Biochemist: The target is a DUF4442 domain-containing protein from a Myxococcales bacterium.

Target sequence: MSLFGLKFEANGERLMTLWNKAQSIPGGRHLFSHVAGRMAPYTGTIKALVEALSPGYARLSMADRKAIRNHLQSVHAVALVNFIEKTTGMAMVSQFPVGMRGIVTHIEVEFVKKARGRLSAECHAPKIKPASKEQYVVCTDVTDQEGTIVAHGRATWLVGLV

Starting binder: MPYEDMTPEEREEERRKAFSMFEILLDVLEEYPGASGRELWEIIKRKLEETGHPLYQEFLELEERVRQ

Predicted structure:
Amino acid sequence: MSLFGLKFEANGERLMTLWNKAQSIPGGRHLFSHVAGRMAPYTGTIKALVEALSPGYARLSMADRKAIRNHLQSVHAVALVNFIEKTTGMAMVSQFPVGMRGIVTHIEVEFVKKARGRLSAECHAPKIKPASKEQYVVCTDVTDQEGTIVAHGRATWLVGLV
Amino acid sequence: MPYEDMTPEEREEERRKAFSMFEILLDVLEEYPGASGRELWEIIKRKLEETGHPLYQEFLELEERVRQ
Repeated sequence: MSLFGLKFEANGERLMTLWNKAQSIPGGRHLFSHVAGRMAPYTGTIKALVEALSPGYARLSMADRKAIRNHLQSVHAVALVNFIEKTTGMAMVSQFPVGMRGIVTHIEVEFVKKARGRLSAECHAPKIKPASKEQYVVCTDVTDQEGTIVAHGRATWLVGLV
Repeated sequence: MPYEDMTPEEREEERRKAFSMFEILLDVLEEYPGASGRELWEIIKRKLEETGHPLYQEFLELEERVRQ
């Protein structure tokens, strides 16, 4: 007698199902990216676009919007950290089985070059183990439109069954 | 409202809105396998409107941006 509304199951299979089906819609990547951004509202403020997604892999882009620039007209360091967290998170969550959850416990970022223009990040997450609570170091580089690295990111994800 | 200003209860409510939209999208995409992408977009929009979904206005704003 306690079921109200939609059940939430944060698992990679459901996320991948939505992603794959959304590819049949013009603008489906934007629709997917909007919903995914709303599921984690803080990280959604950068309005990242998911360009490609498969279990353990994600590629995202982020427009250089005035709202996320610093006073020197470069993309703000906090926006880059947010982008790294989102990119590593999409790669990790896309491989999660039912009942698995993860949180970021540590982020290290090395800022290499002033970040301007549309930015990209690609992440190949480590394969998670199915049965235990474990930490994973997940890396991604942020690149500009010339392919030059503007930041190196390293996120530690604590992952486990609940 | 900025996320860091939300109570835990407000944060959970925002997550529920997003996940309910996620479920609606999946349901429509599974229910209409032969529909064109344009038809699916319109069906989703209508479903959000019919249910009074709290993210309906955000969907309309997204639609406008995607159409450009």

Structural biologist: Every structure and every effect on binding here is computed, with nothing measured at the bench.

Biochemist: Take the binder mutant L29E+L55A+E58L. Leu29 packs against the target's Lys21 and Ile25, Leu55 grazes its Arg38, and Glu58 hydrogen-bonds to its His34 and salt-bridges to Arg38. What happens?

Structural biologist: Predicted affinity decreases sharply, and no reliable complex emerges. Putting a charge beside target Ile25 and removing one beside Arg38 could both hurt, but the effects cannot be separated.

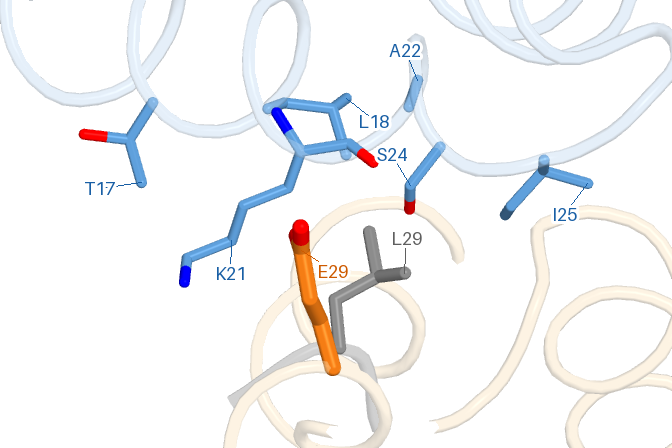
L29E laid onto the earlier pose near target Lys21 and Ile25, with the old side chain gray, the new one orange and target residues blue. Only one of the repeated predictions is pictured each time, with dashes for its possible hydrogen bonds; the description keeps to bonds found in a majority of the models.

Biochemist: And E14Q+L26D+L62F? On the target, Glu14 pairs with Arg38, Leu26 lies against Arg14, Thr17 and Leu18, and Leu62 meets His30, Leu31 and His34.

Structural biologist: The modelled interface deteriorates badly, leaving the binder's position uncertain. Burying aspartate against target Leu18 is one plausible cost among the three mutations.

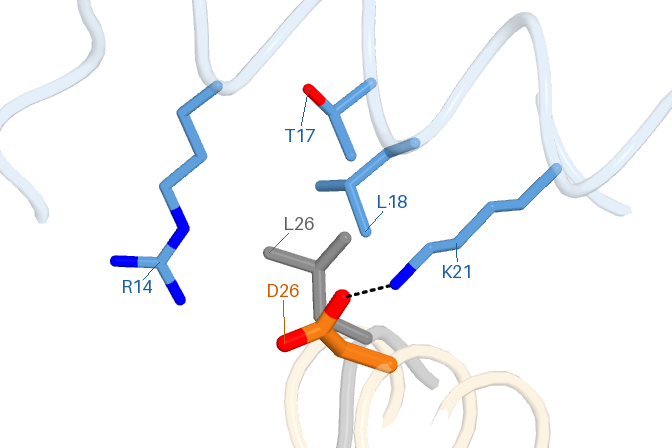
L26D beside target Arg14, Thr17 and Leu18.

Biochemist: What about E14M+E23D+G37A? Glu14 and Glu23 form salt bridges with target Arg38 and Arg14 respectively, while Gly37 skims the target from Ser24 to Pro26.

Structural biologist: This is predicted to weaken binding greatly, again without a dependable pose. Removing one salt bridge while shortening the acid in another may be too much.

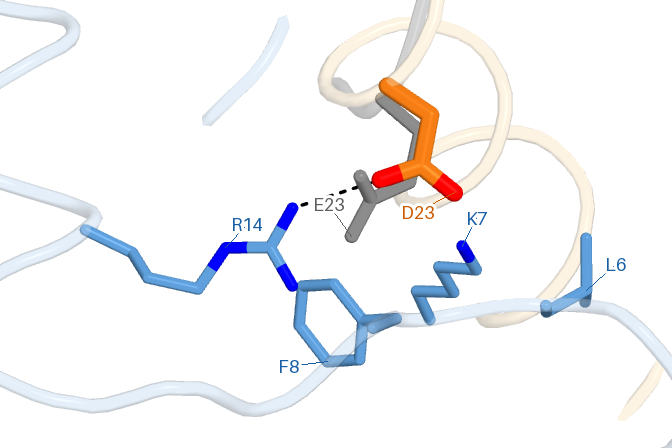
E23D near target Phe8 and Arg14.

Biochemist: Suppose E14M comes alone, replacing that partner of target Arg38 in the binder's first helix.

Structural biologist: Predicted affinity decreases. Methionine rests on target Arg38 and Pro41, but here that apparently fails to repay the lost charge pair. Binder Phe22 also loses contact with target Leu15.

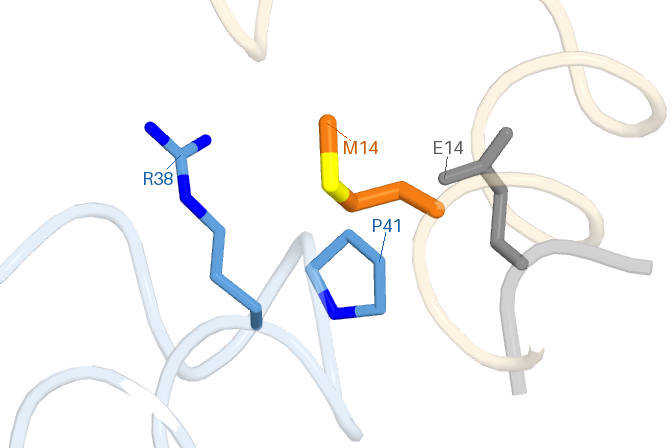
E14M beside target Arg38 and Pro41.

Biochemist: How does E23N+L29F+R38E fare? Glu23 pairs with target Arg14, Leu29 contacts target Lys21 and Ile25, and the binder's own Arg38 just brushes target Pro26.

Structural biologist: The modelled interface improves, making this the running best. Asn23 holds target Arg14 through a hydrogen bond, Phe29 adds target Leu18 to its contacts, and binder Glu38 stays marginal. The ring may cover the hydrophobic patch more fully, though no mutation is isolated.

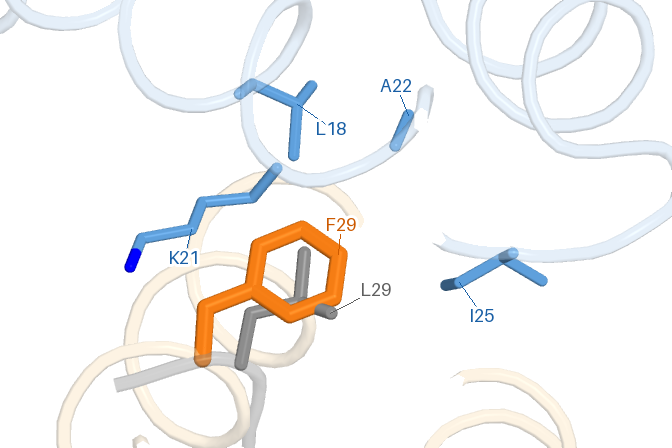
L29F among target Leu18, Lys21, Ala22 and Ile25.

Biochemist: On that background, what does E14A do? Glu14 still has its salt bridge to target Arg38.

Structural biologist: It is predicted to weaken binding. Alanine hardly reaches target Arg38 or Pro41, so it probably surrenders the charge pair with little packing in return.

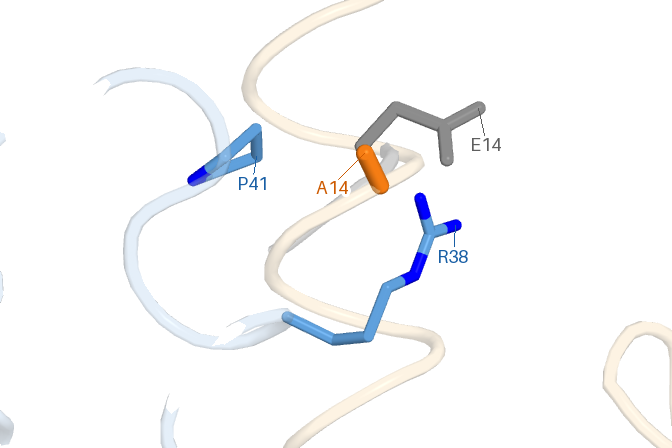
E14A near target Arg38 and Pro41.

Biochemist: Consider Y3F+R15H+I44V. Tyr3, in a binder loop, sits on target Pro41 and Tyr42. Arg15 lightly touches target Met39 and Pro41, and Ile44 is just within reach of target Ile25 and Leu31.

Structural biologist: Predicted affinity falls. Phe3 and Val44 make no lasting target contact, and His15 remains peripheral. The tyrosine hydroxyl might help seat the loop, but the other mutations cloud that reading.

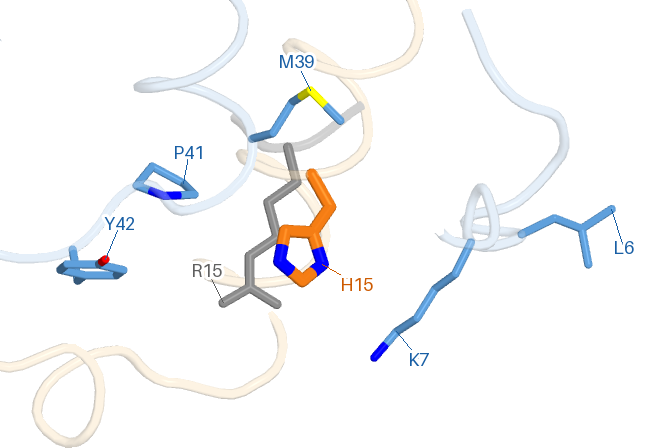
R15H near target Met39, Pro41 and Tyr42.

Biochemist: What if E14M goes into the running best, again replacing the salt bridge to target Arg38?

Structural biologist: This time predicted affinity increases, and the mutation is kept. Met14 lies against target Arg38 and Pro41, while binder Tyr3 gains target Thr45 and binder Arg15 settles on target Met39, although Asn23 loses its hydrogen bond. Methionine offers nonpolar reach that alanine lacks. Its own contacts match the earlier attempt, so the reversal presumably depends on the surrounding sequence.

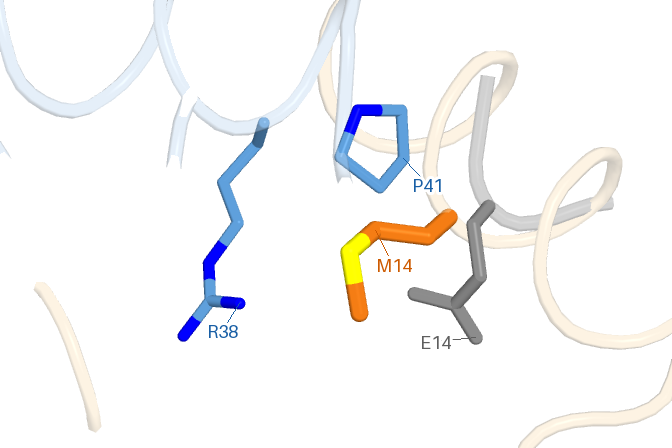
E14M alongside target Arg38 and Pro41.

Biochemist: And R11Q+M21S+E30A? Arg11 grazes target Pro41, Met21 rests on target Val35, and Glu30 has no regular partner on the target.

Structural biologist: The modelled interface deteriorates. Ser21 keeps target Val35 and adds a hydrogen bond to target Arg38, but Gln11 and Ala30 make no stable contact, and binder Tyr3 loses all its packing. That loss may outweigh the new bond.

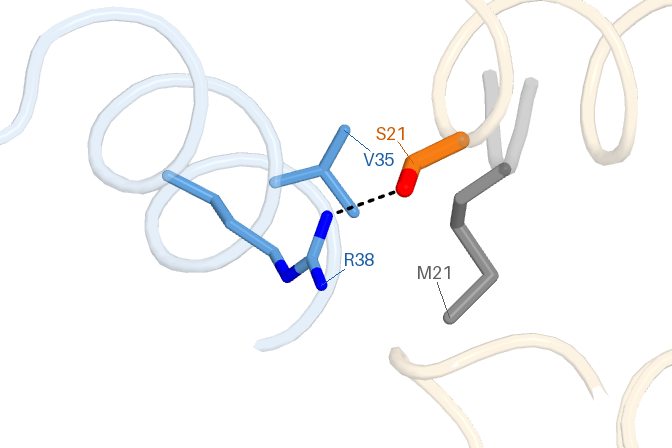
M21S beside target Val35 and Arg38.

Biochemist: What about R15N alone? Arg15 now packs against target Met39 and Pro41.

Structural biologist: Predicted affinity decreases steeply. Asn15 only skims target Lys7, Arg38 and Met39, and binder Tyr3 lets go of target Thr45. Arginine's long stem likely provides packing that a short amide cannot.

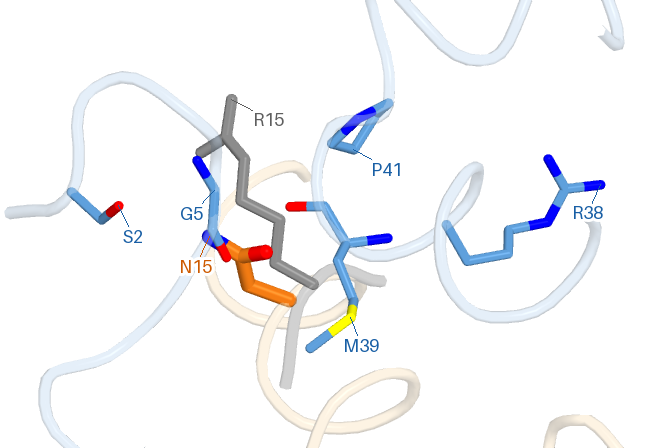
R15N near target Arg38, Met39 and Pro41.

Biochemist: Take S20Q+G37A+H53N. Ser20 and His53 have no consistent target contact, and Gly37, in the second helix, sits at the fringe of target Ser24, Ile25 and Pro26.

Structural biologist: The trio is predicted to strengthen binding and becomes the running best. Ala37 packs on target Ile25, while Gln20 and Asn53 stay clear of the target. A methyl group could fill a small gap and steady the helix, but G37A also appears in an earlier setback and is never tested alone.

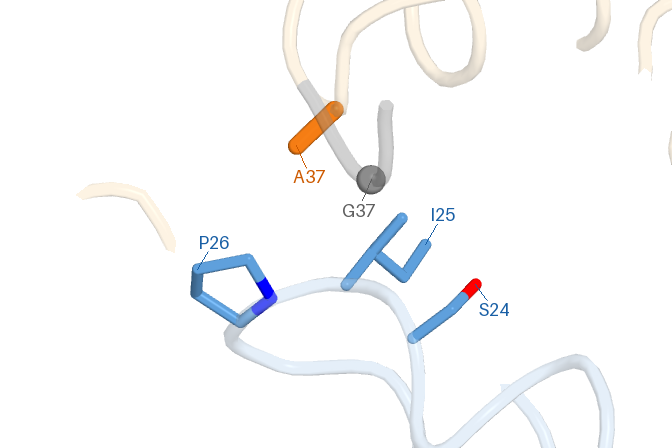
G37A beside target Ser24, Ile25 and Pro26.

Biochemist: Does F19Y matter? Phe19 contacts target Glu9, Ala10 and Met39.

Structural biologist: Predicted affinity is essentially unchanged, so Phe19 stays. Tyrosine keeps target Met39 and trades the other two for Phe8, suggesting room for either ring.

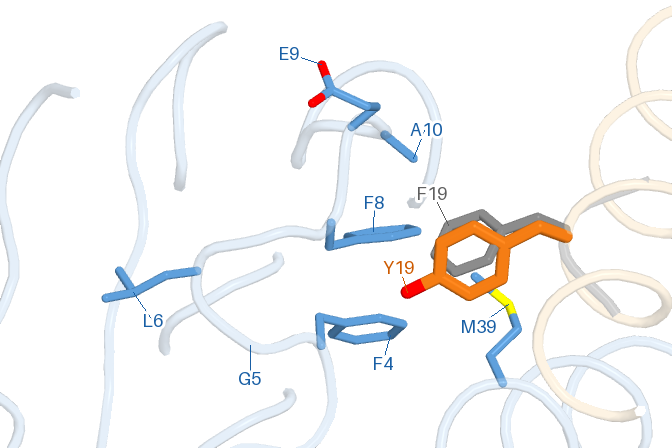
F19Y near target Phe8, Glu9, Ala10 and Met39.

Biochemist: How about M14F+A37Y+E58N? Met14 leans on target Arg38, Ala37 on target Ile25, and Glu58, in the third helix, engages target His34 and Arg38.

Structural biologist: The modelled interface deteriorates severely, with no trustworthy placement of the binder. Tyrosine may crowd a spot that suits alanine, and asparagine cannot form the salt bridge.

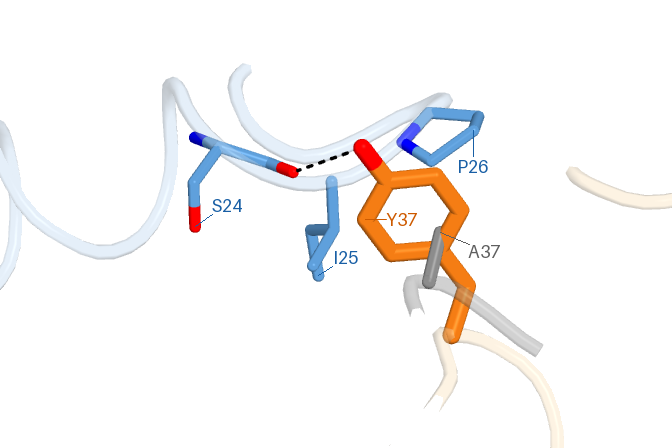
A37Y beside target Ser24, Ile25 and Pro26.

Biochemist: And N23F? In the running best, Asn23 again hydrogen-bonds to target Arg14.

Structural biologist: The modelled interface holds about level, and Asn23 is retained. Phenylalanine lies against target Arg14, so packing seems able to stand in for the hydrogen bond.

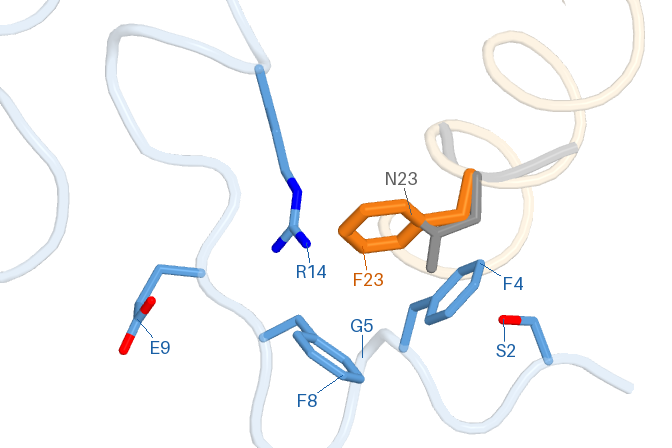
N23F near target Phe8 and Arg14.

Biochemist: What of R15Y+A37W+E58N? On the target, Arg15 covers Met39 and Pro41, Ala37 meets Ile25, and Glu58 holds His34 and Arg38.

Structural biologist: Predicted affinity drops drastically, and no convincing complex forms. This repeats the pairing of a bulky residue at binder position 37 with a neutral one at 58, and also removes Arg15. Any of these could be responsible.

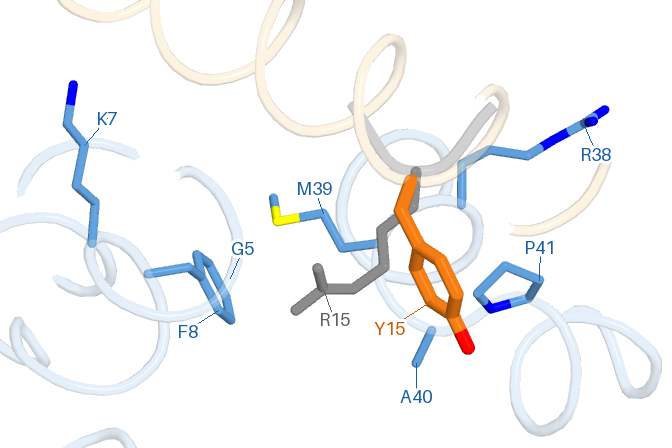
R15Y near target Arg38, Met39 and Pro41.

Biochemist: Consider Y3E+M14R+F22Y. Tyr3 contacts target Pro41, Tyr42 and Thr45, and Met14 target Arg38. Phe22 nestles among target Ala10, Arg14, Leu15, Leu18, Val35 and Met39.

Structural biologist: These are predicted to weaken binding greatly, and the pose becomes unreliable. Each has a possible cost: a ring lost from the loop, a positive charge facing target Arg38, and a hydroxyl in a largely nonpolar pocket.

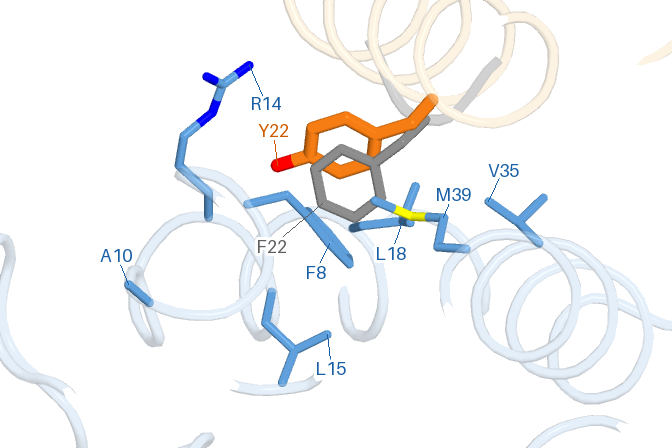
F22Y among target Leu15, Leu18, Val35 and Met39.

Biochemist: What does E58D do? Glu58 packs against and hydrogen-bonds to target His34, besides pairing with target Arg38.

Structural biologist: Predicted affinity decreases. Aspartate preserves the salt bridge and the packing but loses the hydrogen bond. Glutamate's extra carbon probably lets it serve both partners.

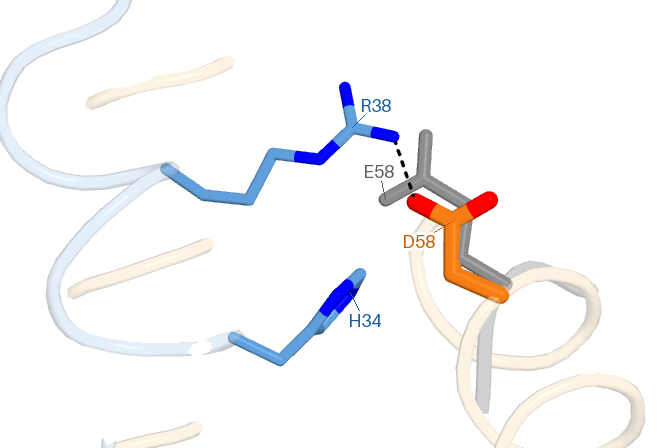
E58D beside target His34 and Arg38.

Biochemist: And T51S? Thr51, in the second helix, makes no sustained contact with the target.

Structural biologist: The modelled interface improves, and this becomes the running best. Ser51 is also away from the target. Binder Phe19 gains target Phe8 and binder Leu25 loses target Val35, but these contacts do not explain the gain.

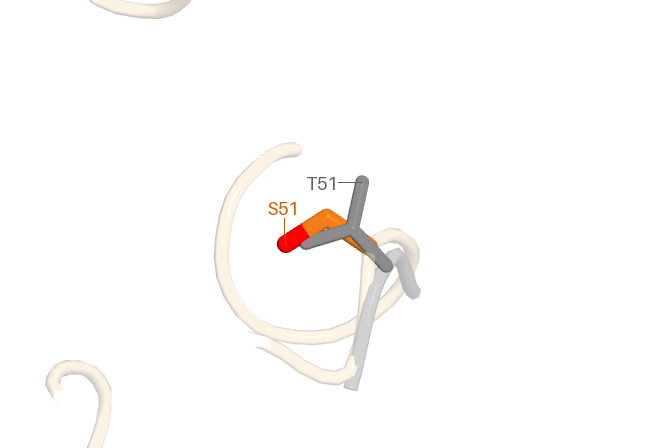
T51S, with no target residue close enough to be drawn.

Biochemist: Which design is best overall?

Structural biologist: The one carrying E14M+S20Q+E23N+L29F+G37A+R38E+T51S+H53N. Its predicted affinity is far above that of the starting binder, and its interface is modelled with confidence.

Final binder: MPYEDMTPEEREEMRRKAFQMFNILLDVFEEYPGASAEELWEIIKRKLEESGNPLYQEFLELEERVRQ

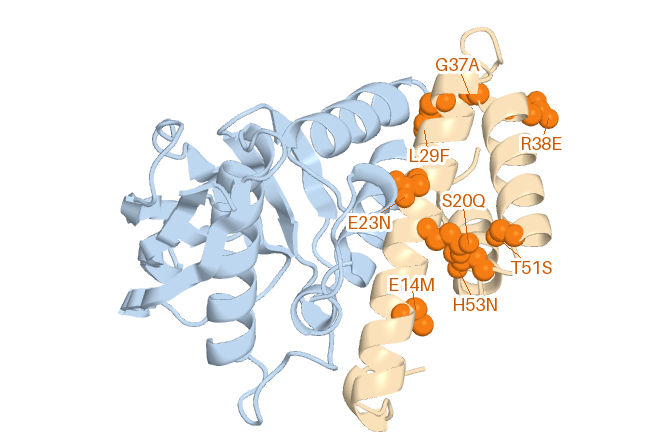
The whole final complex, with the target pale blue, the binder pale orange and side chains that differ from the start shown as orange spheres.

Biochemist: So what does this target want from a binder?

Structural biologist: The predictions favor a broad hydrophobic face. In the binder's first helix, Phe22, Leu25, Leu26 and Phe29 surround target Leu18, while Ala18, Phe19 and Met21 extend the cover to target Val35 and Met39. Binder Ala37, Leu40 and Trp41 meet target Ile25, and binder Phe59 and Leu62 meet target Leu31. Much of this rests on contacts rather than single mutations.

Near target Arg38 to Tyr42, they favor binder Tyr3, a long arginine at 15 and, given the right background, methionine at 14. Binder position 58 prefers glutamate, which reaches both target His34 and Arg38. Position 19 accepts phenylalanine or tyrosine, and 23 asparagine or phenylalanine.

They argue against shortening the binder's side chains at 15 or 58, or putting alanine at 14. Acids at 26 or 29, large rings at 37 and tyrosine at 22 also look risky, though that evidence comes only from combined mutations.